Student: How can a nanobody grip a small helical domain whose surface mixes greasy side chains with charged ones? The target is region 4 of Sigma-70 from Sphingopyxis.

Target sequence: MRRRDLSKVSDEDAERRMRIALSKMSARQGDILFAIRFDKTPFDELAARHGITVEEVTEDFARALGIWSRCLHARLPWLVWPWL

Starting nanobody: QVQLVESGGGLVQAGGSLRLSCAASRRTGYIYSMAWFRQAPGKEREFVAKIVWAWDTTTYGDSVKGRFTISRDKGKNTVYLQMDSLKPEDTAVYYCAARAISFSSRGFVISDYWGQGTQVTVSS

A model of the two together, with the target as the first chain:
């Protein structure tokens, strides 16, 4: 009997949590989250892109981060990186 | 790791149409988005179109807006680029790209993958 690869099982669980997190976001929230975190897109560019205010971009980002954090927990190293 | 295979390129007369396909292997990770880029000889690579998997949100480069349509097969990891009203300036190598999210013991990783490209030639 072959032992299951625990790292692969963990990765599959993380992918499932990713799908759940994204399903709780709007397309706008998802775009804002990923653009800021991974593309470092300026907030005013995102405001123009979506036809909203910078305050609304900030609110969407905060809400999307909350969803992401709750669903994925301690498997989010980028959540720590911006504060270093 | 994700492998991308493009198909559908070829020679077509101006005003004609082509449909490109790109299939992603089901090896690992969650595909967040897939995109098409193109590069003509002596020019920089240009963004063509992107689709975000979770919401089917599409984005187009200014030079192709209204003429090209990106879509995907919801049952497969396959993206399509329908190219209509083709012009000689659309001649380029077209590259499929994917942005995938995967997890490891050290957290999660965003990885970008590229296909080998497919030639599109539009004659006048």
């Amino acid at each position: 009997m072959r032992r299951r690869d625990l790292s692969k099982v963990s990765d599959e669980d993380a992918e499932r949590r990713m799908r759940i997190a994204l399903s709780k976001m709007s397309a706008r929230q998802g775009d804002i989250l990923f653009a800021i975190r991974f593309d470092k897109t300026p907030f005013d560019e995102l405001a123009a892109r979506h036809g909203i205010t910078v305050e609304e971009v900030t609110e969407d980002f905060a809400r999307a981060l909350g969803i992401w954090s709750r669903c994925l927990h301690a498997r989010l190293p980028w959540l720590v990186w911006p504060w270093l | 790791q994700v492998q991308l295979v493009e198909s559908g390129g070829g020679l077509v007369q101006a005003g004609g149409s082509l449909r490109l396909s790109c299939a992603a292997s089901r090896r690992t990770g969650y595909i967040y988005s897939m995109a098409w880029f193109r590069q003509a000889p002596g020019k920089e690579r240009e963004f063509v179109a992107k689709i975000v998997w979770a919401w089917d949100t599409t984005t187009y480069g200014d030079s192709v807006k209204g003429r090209f349509t990106i879509s995907r097969d919801k049952g497969k990891n396959t993206v399509y680029l329908q190219m209509d009203s083709l012009k000689p300036e659309d001649t380029a190598v077209y590259y499929c790209a994917a942005r995938a999210i995967s997890f490891s013991s050290r957290g999660f990783v965003i990885s970008d993958y590229w296909g080998q490209g497919t030639q599109v030639t539009v004659s006048s």

Tutor: It has to cover the hydrophobic groups without stranding nearby charges away from water. At the start, the binder's Tyr30 and Tyr32 (CDR1), Trp55 (CDR2), and Ile101, Phe103, Phe108 and Ile110 (CDR3) lie against a surface that includes the target's Met18, Leu22, Phe34, Phe38 and Trp68. Numbering is sequential along each chain, with no antibody scheme. All structures here are computed, and each edit's effect is inferred from the predicted interface rather than measured.

Student: What does F108T do?

Tutor: It makes the candidate more likely to bind, by the model, and gives us a new parent sequence. The binder's Phe108 touches the target's Phe38, Trp68, Leu76 and Trp78, while threonine keeps only Phe38 and Trp68. Less contact is favored here, perhaps because a short, partly polar side chain fits this spot more comfortably.

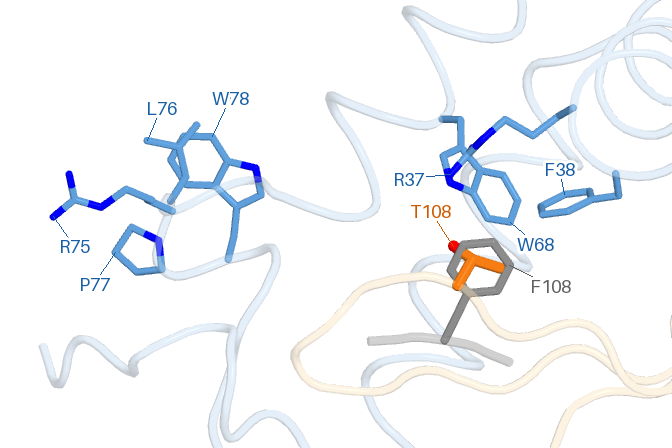
F108T near the target's Phe38, Trp68, Leu76 and Trp78, with the old side chain gray, the new one orange and target residues blue. Throughout, dashed lines are the polar contacts of just the one model drawn; the text follows the consensus of the predictions, so the two can differ.

Student: How about Y30M+W55L+T108W?

Tutor: Binding becomes far less likely in the model. The nanobody docks differently: its residue 30 leaves the target's Met18 and Leu22 region for Phe34 and Ala35, residue 55 loses a hydrogen bond to the Met25 backbone and moves to Ala14, Trp68 and Leu72, and Trp108 lands on Leu22. No single edit can be blamed.

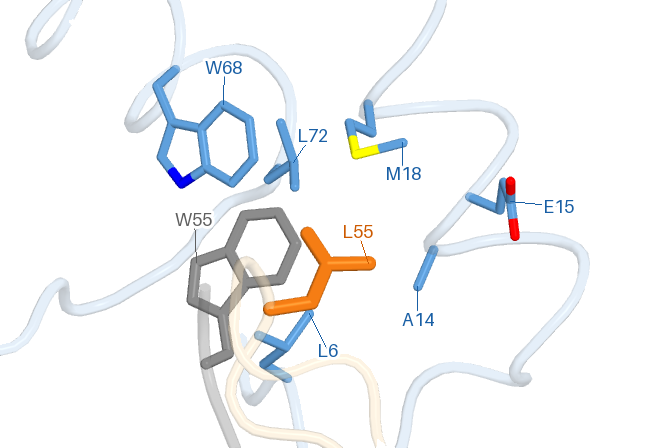
W55L near the target's Ala14, Trp68 and Leu72, with the old binder laid onto the new pose.

Student: And I110L?

Tutor: The predicted chance of binding is about the same, so the parent sequence stays. Leucine keeps isoleucine's contact with the target's Phe38 and also reaches Phe34. Either hydrophobic shape seems acceptable beside these rings.

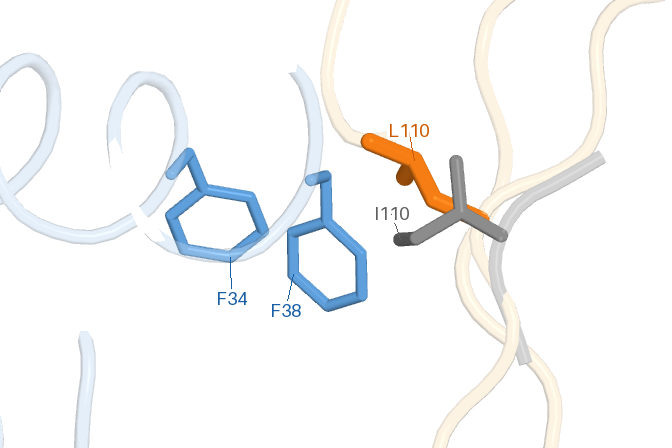
I110L beside the target's Phe34 and Phe38.

Student: What happens with R99Y?

Tutor: By the model, this candidate is much less likely to bind. The binder's Arg99 forms a salt bridge with the target's Asp39, which uncharged tyrosine only grazes. Losing that charge pair is a plausible cause, though the binder's Thr108 also slips off the target's Trp68.

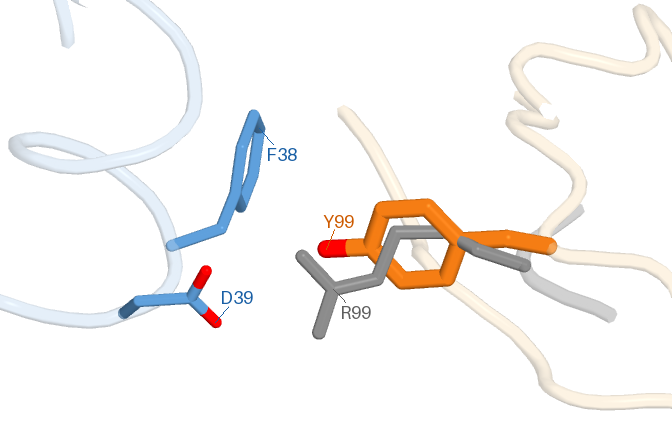
R99Y by the target's Phe38 and Asp39.

Student: What of G29P+T57R+R99M?

Tutor: The model finds it about as likely to bind, and the parent sequence is unchanged. The pose differs, however. The binder's Met99 lies against the target's Glu15, with the Asp39 bridge gone, and Pro29 has no stable contact. Its Arg57 pairs with the target's Asp11 and hydrogen-bonds to the Val9 backbone. These new links may compensate, so Arg99 may matter specifically in the original pose.

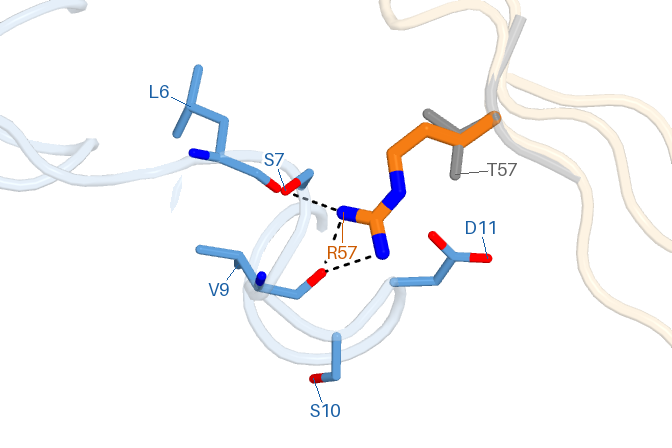
T57R near the target's Val9 and Asp11, with the old binder laid onto the new pose.

Student: How does Y30K fare?

Tutor: It is far less likely to bind, by the model, which cannot place it reliably. In the parent sequence, Tyr30 lies across the target's Glu15, Met18, Arg19 and Leu22. A flexible, charged lysine is probably a poor substitute for that broad ring, but there are no trustworthy new contacts to examine.

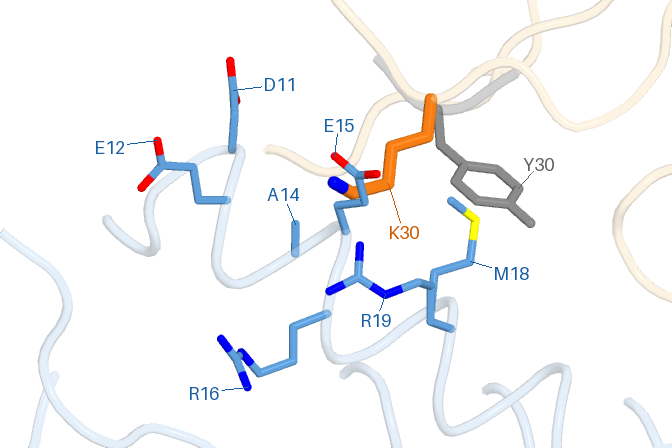
Y30K laid onto the earlier pose, near the target's Glu15, Met18 and Arg19.

Student: And Y30N+Y32V+R99V together?

Tutor: The modelled likelihood of binding falls sharply, and no dependable pose emerges. The binder gives up the ring over the target's Met18 and Leu22, the ring on Phe34 and the charge facing Asp39. Their separate costs cannot be read from this candidate.

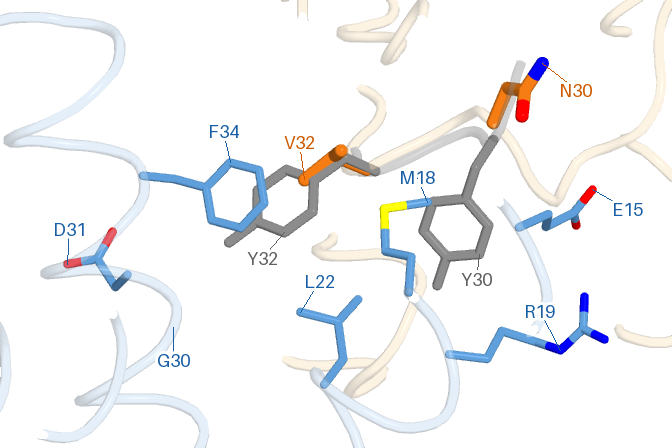
Y30N and Y32V laid onto the earlier pose, near the target's Met18, Leu22 and Phe34.

Student: What does Y32F+T57S+I101L give?

Tutor: A candidate that is less likely to bind, by the model. The binder's Phe32 keeps the target's Phe34 and adds Leu22, Leu101 still meets Met18 and Phe34, and Ser57 skims Ala27 as threonine does. Other contacts even grow, so the contacts leave this decline unexplained.

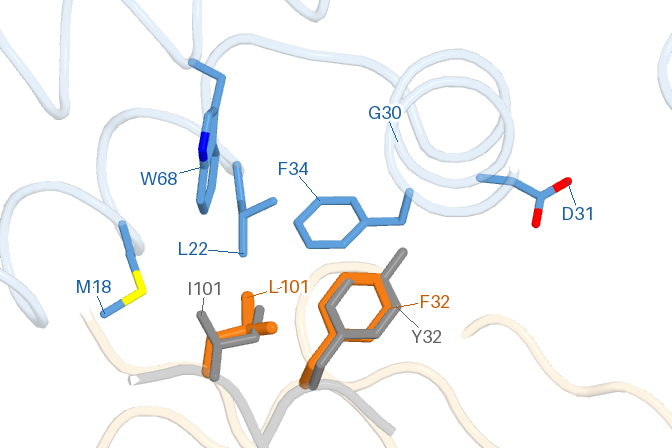
I101L and Y32F among the target's Met18, Leu22 and Phe34.

Student: F103Y adds only a hydroxyl. What follows?

Tutor: Predicted binding becomes less likely. The binder's Phe103 sits among the target's Ala14, Met18 and Leu72, whereas tyrosine moves to Ala27, Gly30, Asp31 and Phe34. The pose shifts, pulling the binder's Tyr30 off Glu15 and Met18. The original nonpolar niche probably offers a hydroxyl no good partner.

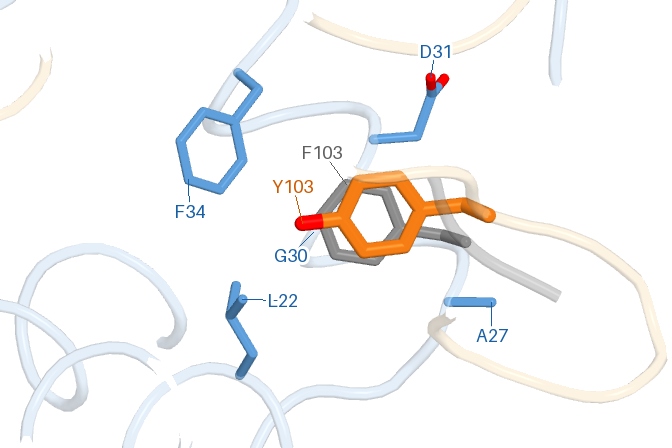
F103Y near the target's Ala27, Gly30, Asp31 and Phe34, with the old binder laid onto the new pose.

Student: What about Y32S?

Tutor: The model rates it less likely to bind. The binder's Tyr32 rests on the target's Phe34, while serine touches Met18 in a different pose. The large ring may help set the nanobody's orientation.

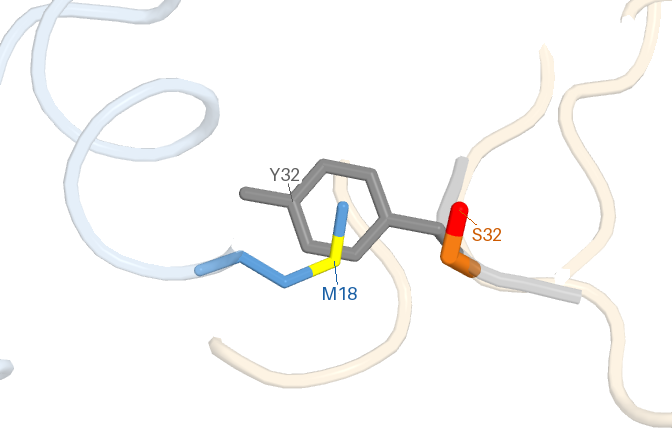
Y32S near the target's Met18, with the old binder laid onto the new pose.

Student: How does Y30N+I101L+T108M turn out?

Tutor: Less likely to bind than the parent sequence, by the model. The binder's Asn30 keeps the target's Glu15 and Met18 but loses Arg19 and Leu22. Its Met108 trades Phe38 for Met18 while retaining Trp68, and Leu101 keeps the same partners. Thinner coverage may contribute, though the edits are not separated.

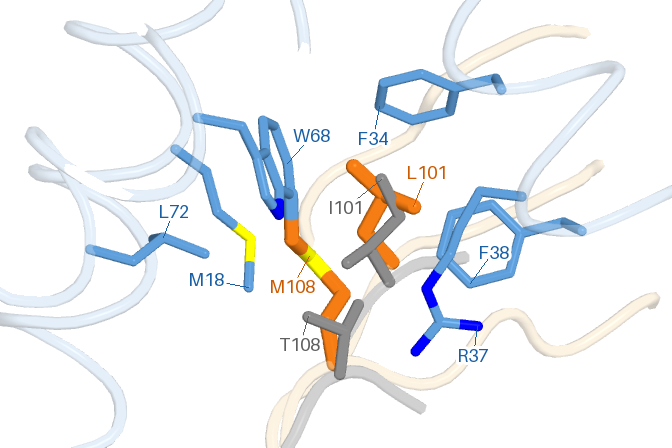
T108M and I101L near the target's Met18, Phe34, Phe38 and Trp68.

Student: And T108L alone?

Tutor: It lowers the predicted likelihood of binding. Leucine touches the target's Phe38 and Trp68 just as threonine does, so the partners don't explain it. With both leucine and phenylalanine behind threonine, I infer that small size or a hydroxyl counts for more here than hydrophobic bulk.

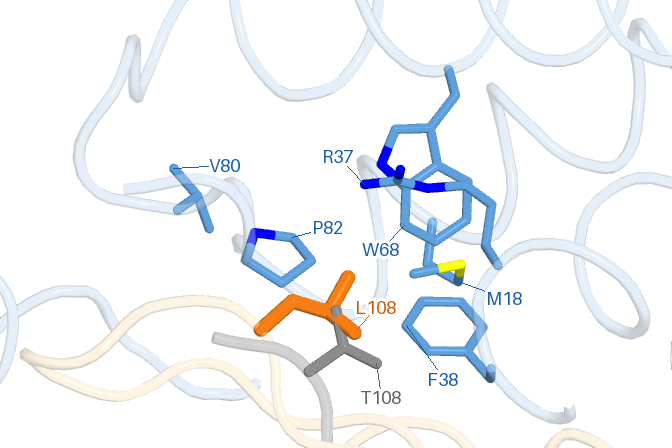
T108L near the target's Arg37, Phe38 and Trp68.

Student: What comes of R99M+F103T+I110Q?

Tutor: This candidate is less likely to bind, by the model. The binder's Met99 has no lasting contact to replace the bridge to the target's Asp39, and Thr103 hardly reaches Ala14, Met18 and Leu72. Its Gln110 still meets Phe38. The lost charge pair and the underfilled niche are both reasonable suspects.

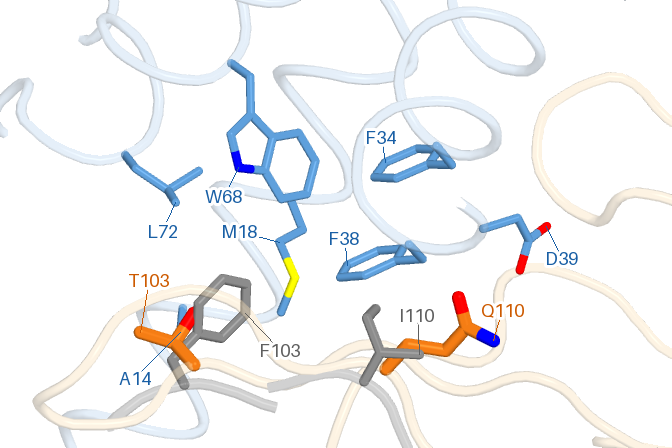
F103T and I110Q near the target's Ala14, Met18, Phe38 and Leu72.

Student: What about I101V+S105D+I110L?

Tutor: The model makes it more likely to bind, and it becomes the parent sequence. The binder's Val101 keeps the target's Met18 and Phe34 and adds Trp68, Leu110 spans Phe34 and Phe38, and Asp105 just brushes Asp5 and Ser7. Its Phe103 also gains the target's Leu6 and Val9. CDR3 may be seating more snugly. I110L alone makes little difference, so the other edits or the combination probably matter.

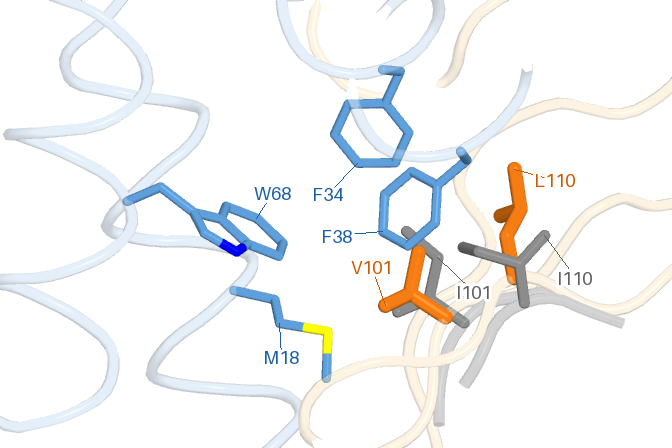
I101V and I110L against the target's Met18, Phe34, Phe38 and Trp68.

Student: And R27Y+W53L+S111N?

Tutor: Binding is more likely, by the model, so these edits are carried into the parent sequence. None of the three binder positions touches the target consistently, before or after, and the binder's Tyr30 loses the target's Glu15. The contacts don't account for the gain, though an indirect effect on loop shape is possible.

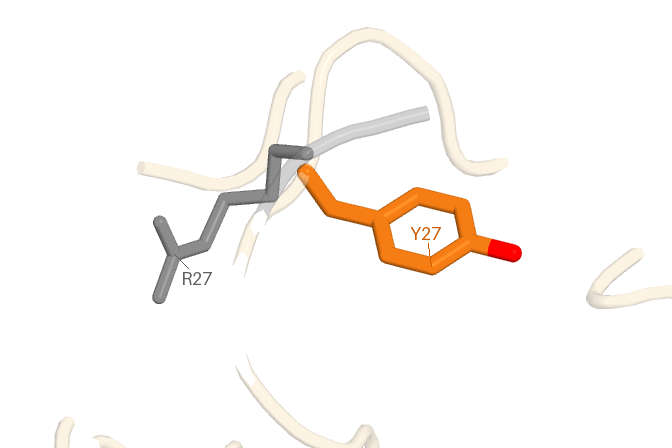
R27Y, with no target residue close enough to be drawn.

Student: What does Y32V do on this background?

Tutor: It leaves the candidate far less likely to bind in the model. In this parent sequence, Tyr32 touches the target's Leu22 and Phe34 and hydrogen-bonds to the Gly30 backbone. Valine has neither that reach nor a hydroxyl, and meets Met18 and Phe34 in another pose. As with serine, a short side chain seems unable to hold the orientation.

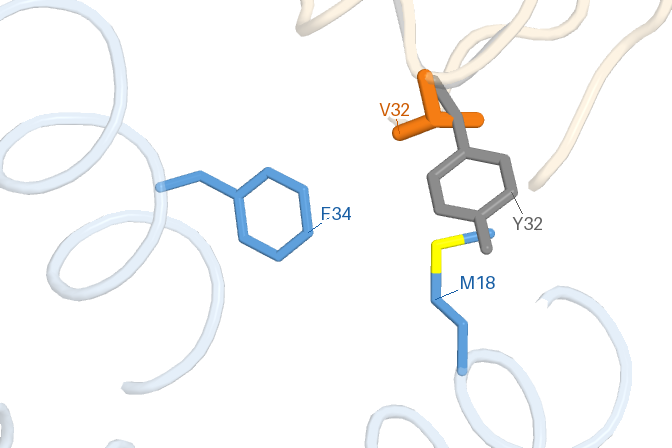
Y32V near the target's Met18 and Phe34, with the old binder laid onto the new pose.

Student: How about Y30D+S104F+L110Y?

Tutor: The predicted chance of binding drops steeply. The binder's Asp30 loses the target's Arg19 and Leu22 and puts a negative charge near Glu15. Its Phe104 touches Leu6 and Lys8 in place of serine's backbone hydrogen bond with Ser7. Its Tyr110 gains a hydrogen bond to Trp68, but backbone-mediated bonds to the target's Met25 and Arg37 disappear. Charge repulsion is only one possible cause.

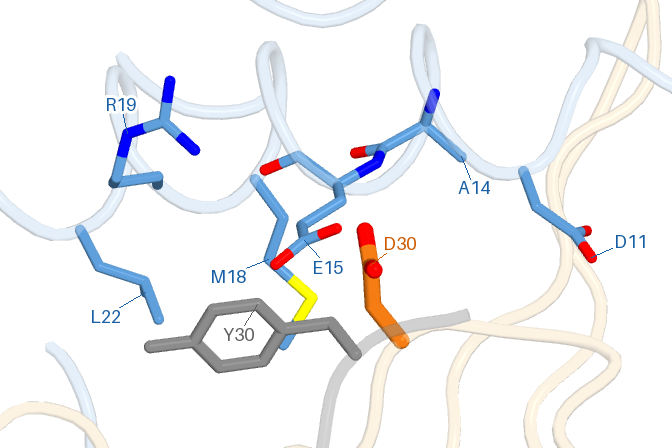
Y30D near the target's Glu15, Met18, Arg19 and Leu22.

Student: And Y32Q?

Tutor: It is less likely to bind, by the model. Glutamine keeps the target's Phe34 but loses Leu22 and the hydrogen bond to Gly30. A polar tip without the ring apparently cannot stand in for tyrosine.

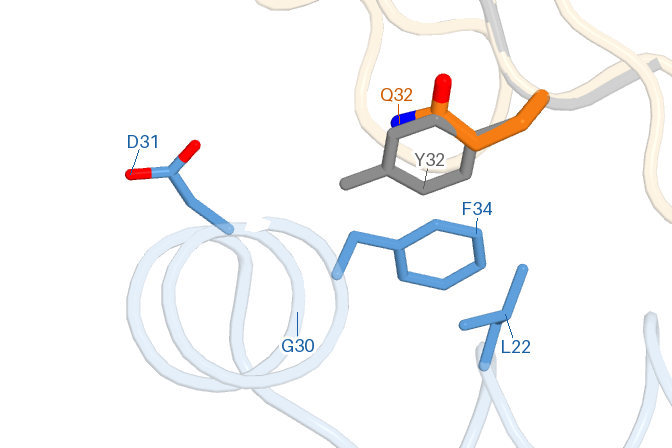
Y32Q near the target's Leu22, Gly30 and Phe34.

Student: Which design is best overall?

Tutor: The one carrying R27Y+W53L+I101V+S105D+F108T+I110L+S111N. By the model, it is far more likely to bind than the starting nanobody, and its interface is confidently predicted.

Final sequence: QVQLVESGGGLVQAGGSLRLSCAASRYTGYIYSMAWFRQAPGKEREFVAKIVLAWDTTTYGDSVKGRFTISRDKGKNTVYLQMDSLKPEDTAVYYCAARAVSFSDRGTVLNDYWGQGTQVTVSS

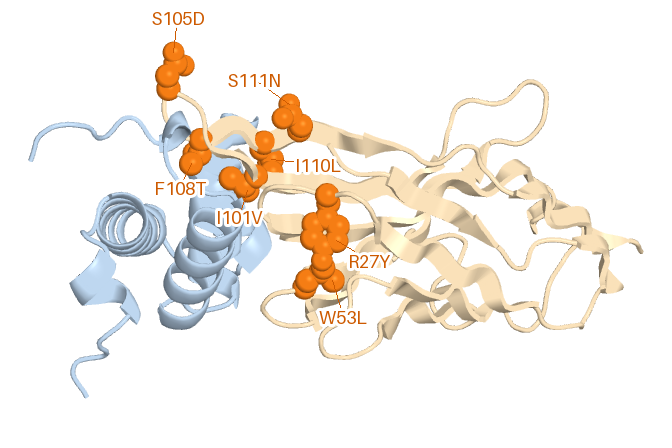
The whole final complex, with the target pale blue, the binder pale orange and side chains that differ from the start as orange spheres.

Student: So what does this target want from a binder?

Tutor: The predictions favor aromatic rings at binder positions 30, 32 and 103. Tyr30 covers the target's Met18, Arg19 and Leu22, Tyr32 bridges Leu22 and Phe34 while bonding to the Gly30 backbone, and Phe103 fills the nonpolar niche around Ala14, Met18 and Leu72. The binder's Trp55 also covers the target from Leu22 to Gly30, though it is never edited alone.

In CDR3 they favor a positive Arg99 facing the target's Asp39, and modest aliphatic side chains at binder positions 101 and 110 against Phe34 and Phe38. Position 108 does best with a small threonine, which in the final design touches the target's Phe38 and Trp68 and hydrogen-bonds to Arg37.

They disfavor a charge at binder position 30, a nonaromatic residue at 32, a hydroxyl on the ring at 103, hydrophobic bulk at 108, and removing the charge at 99 with nothing to compensate.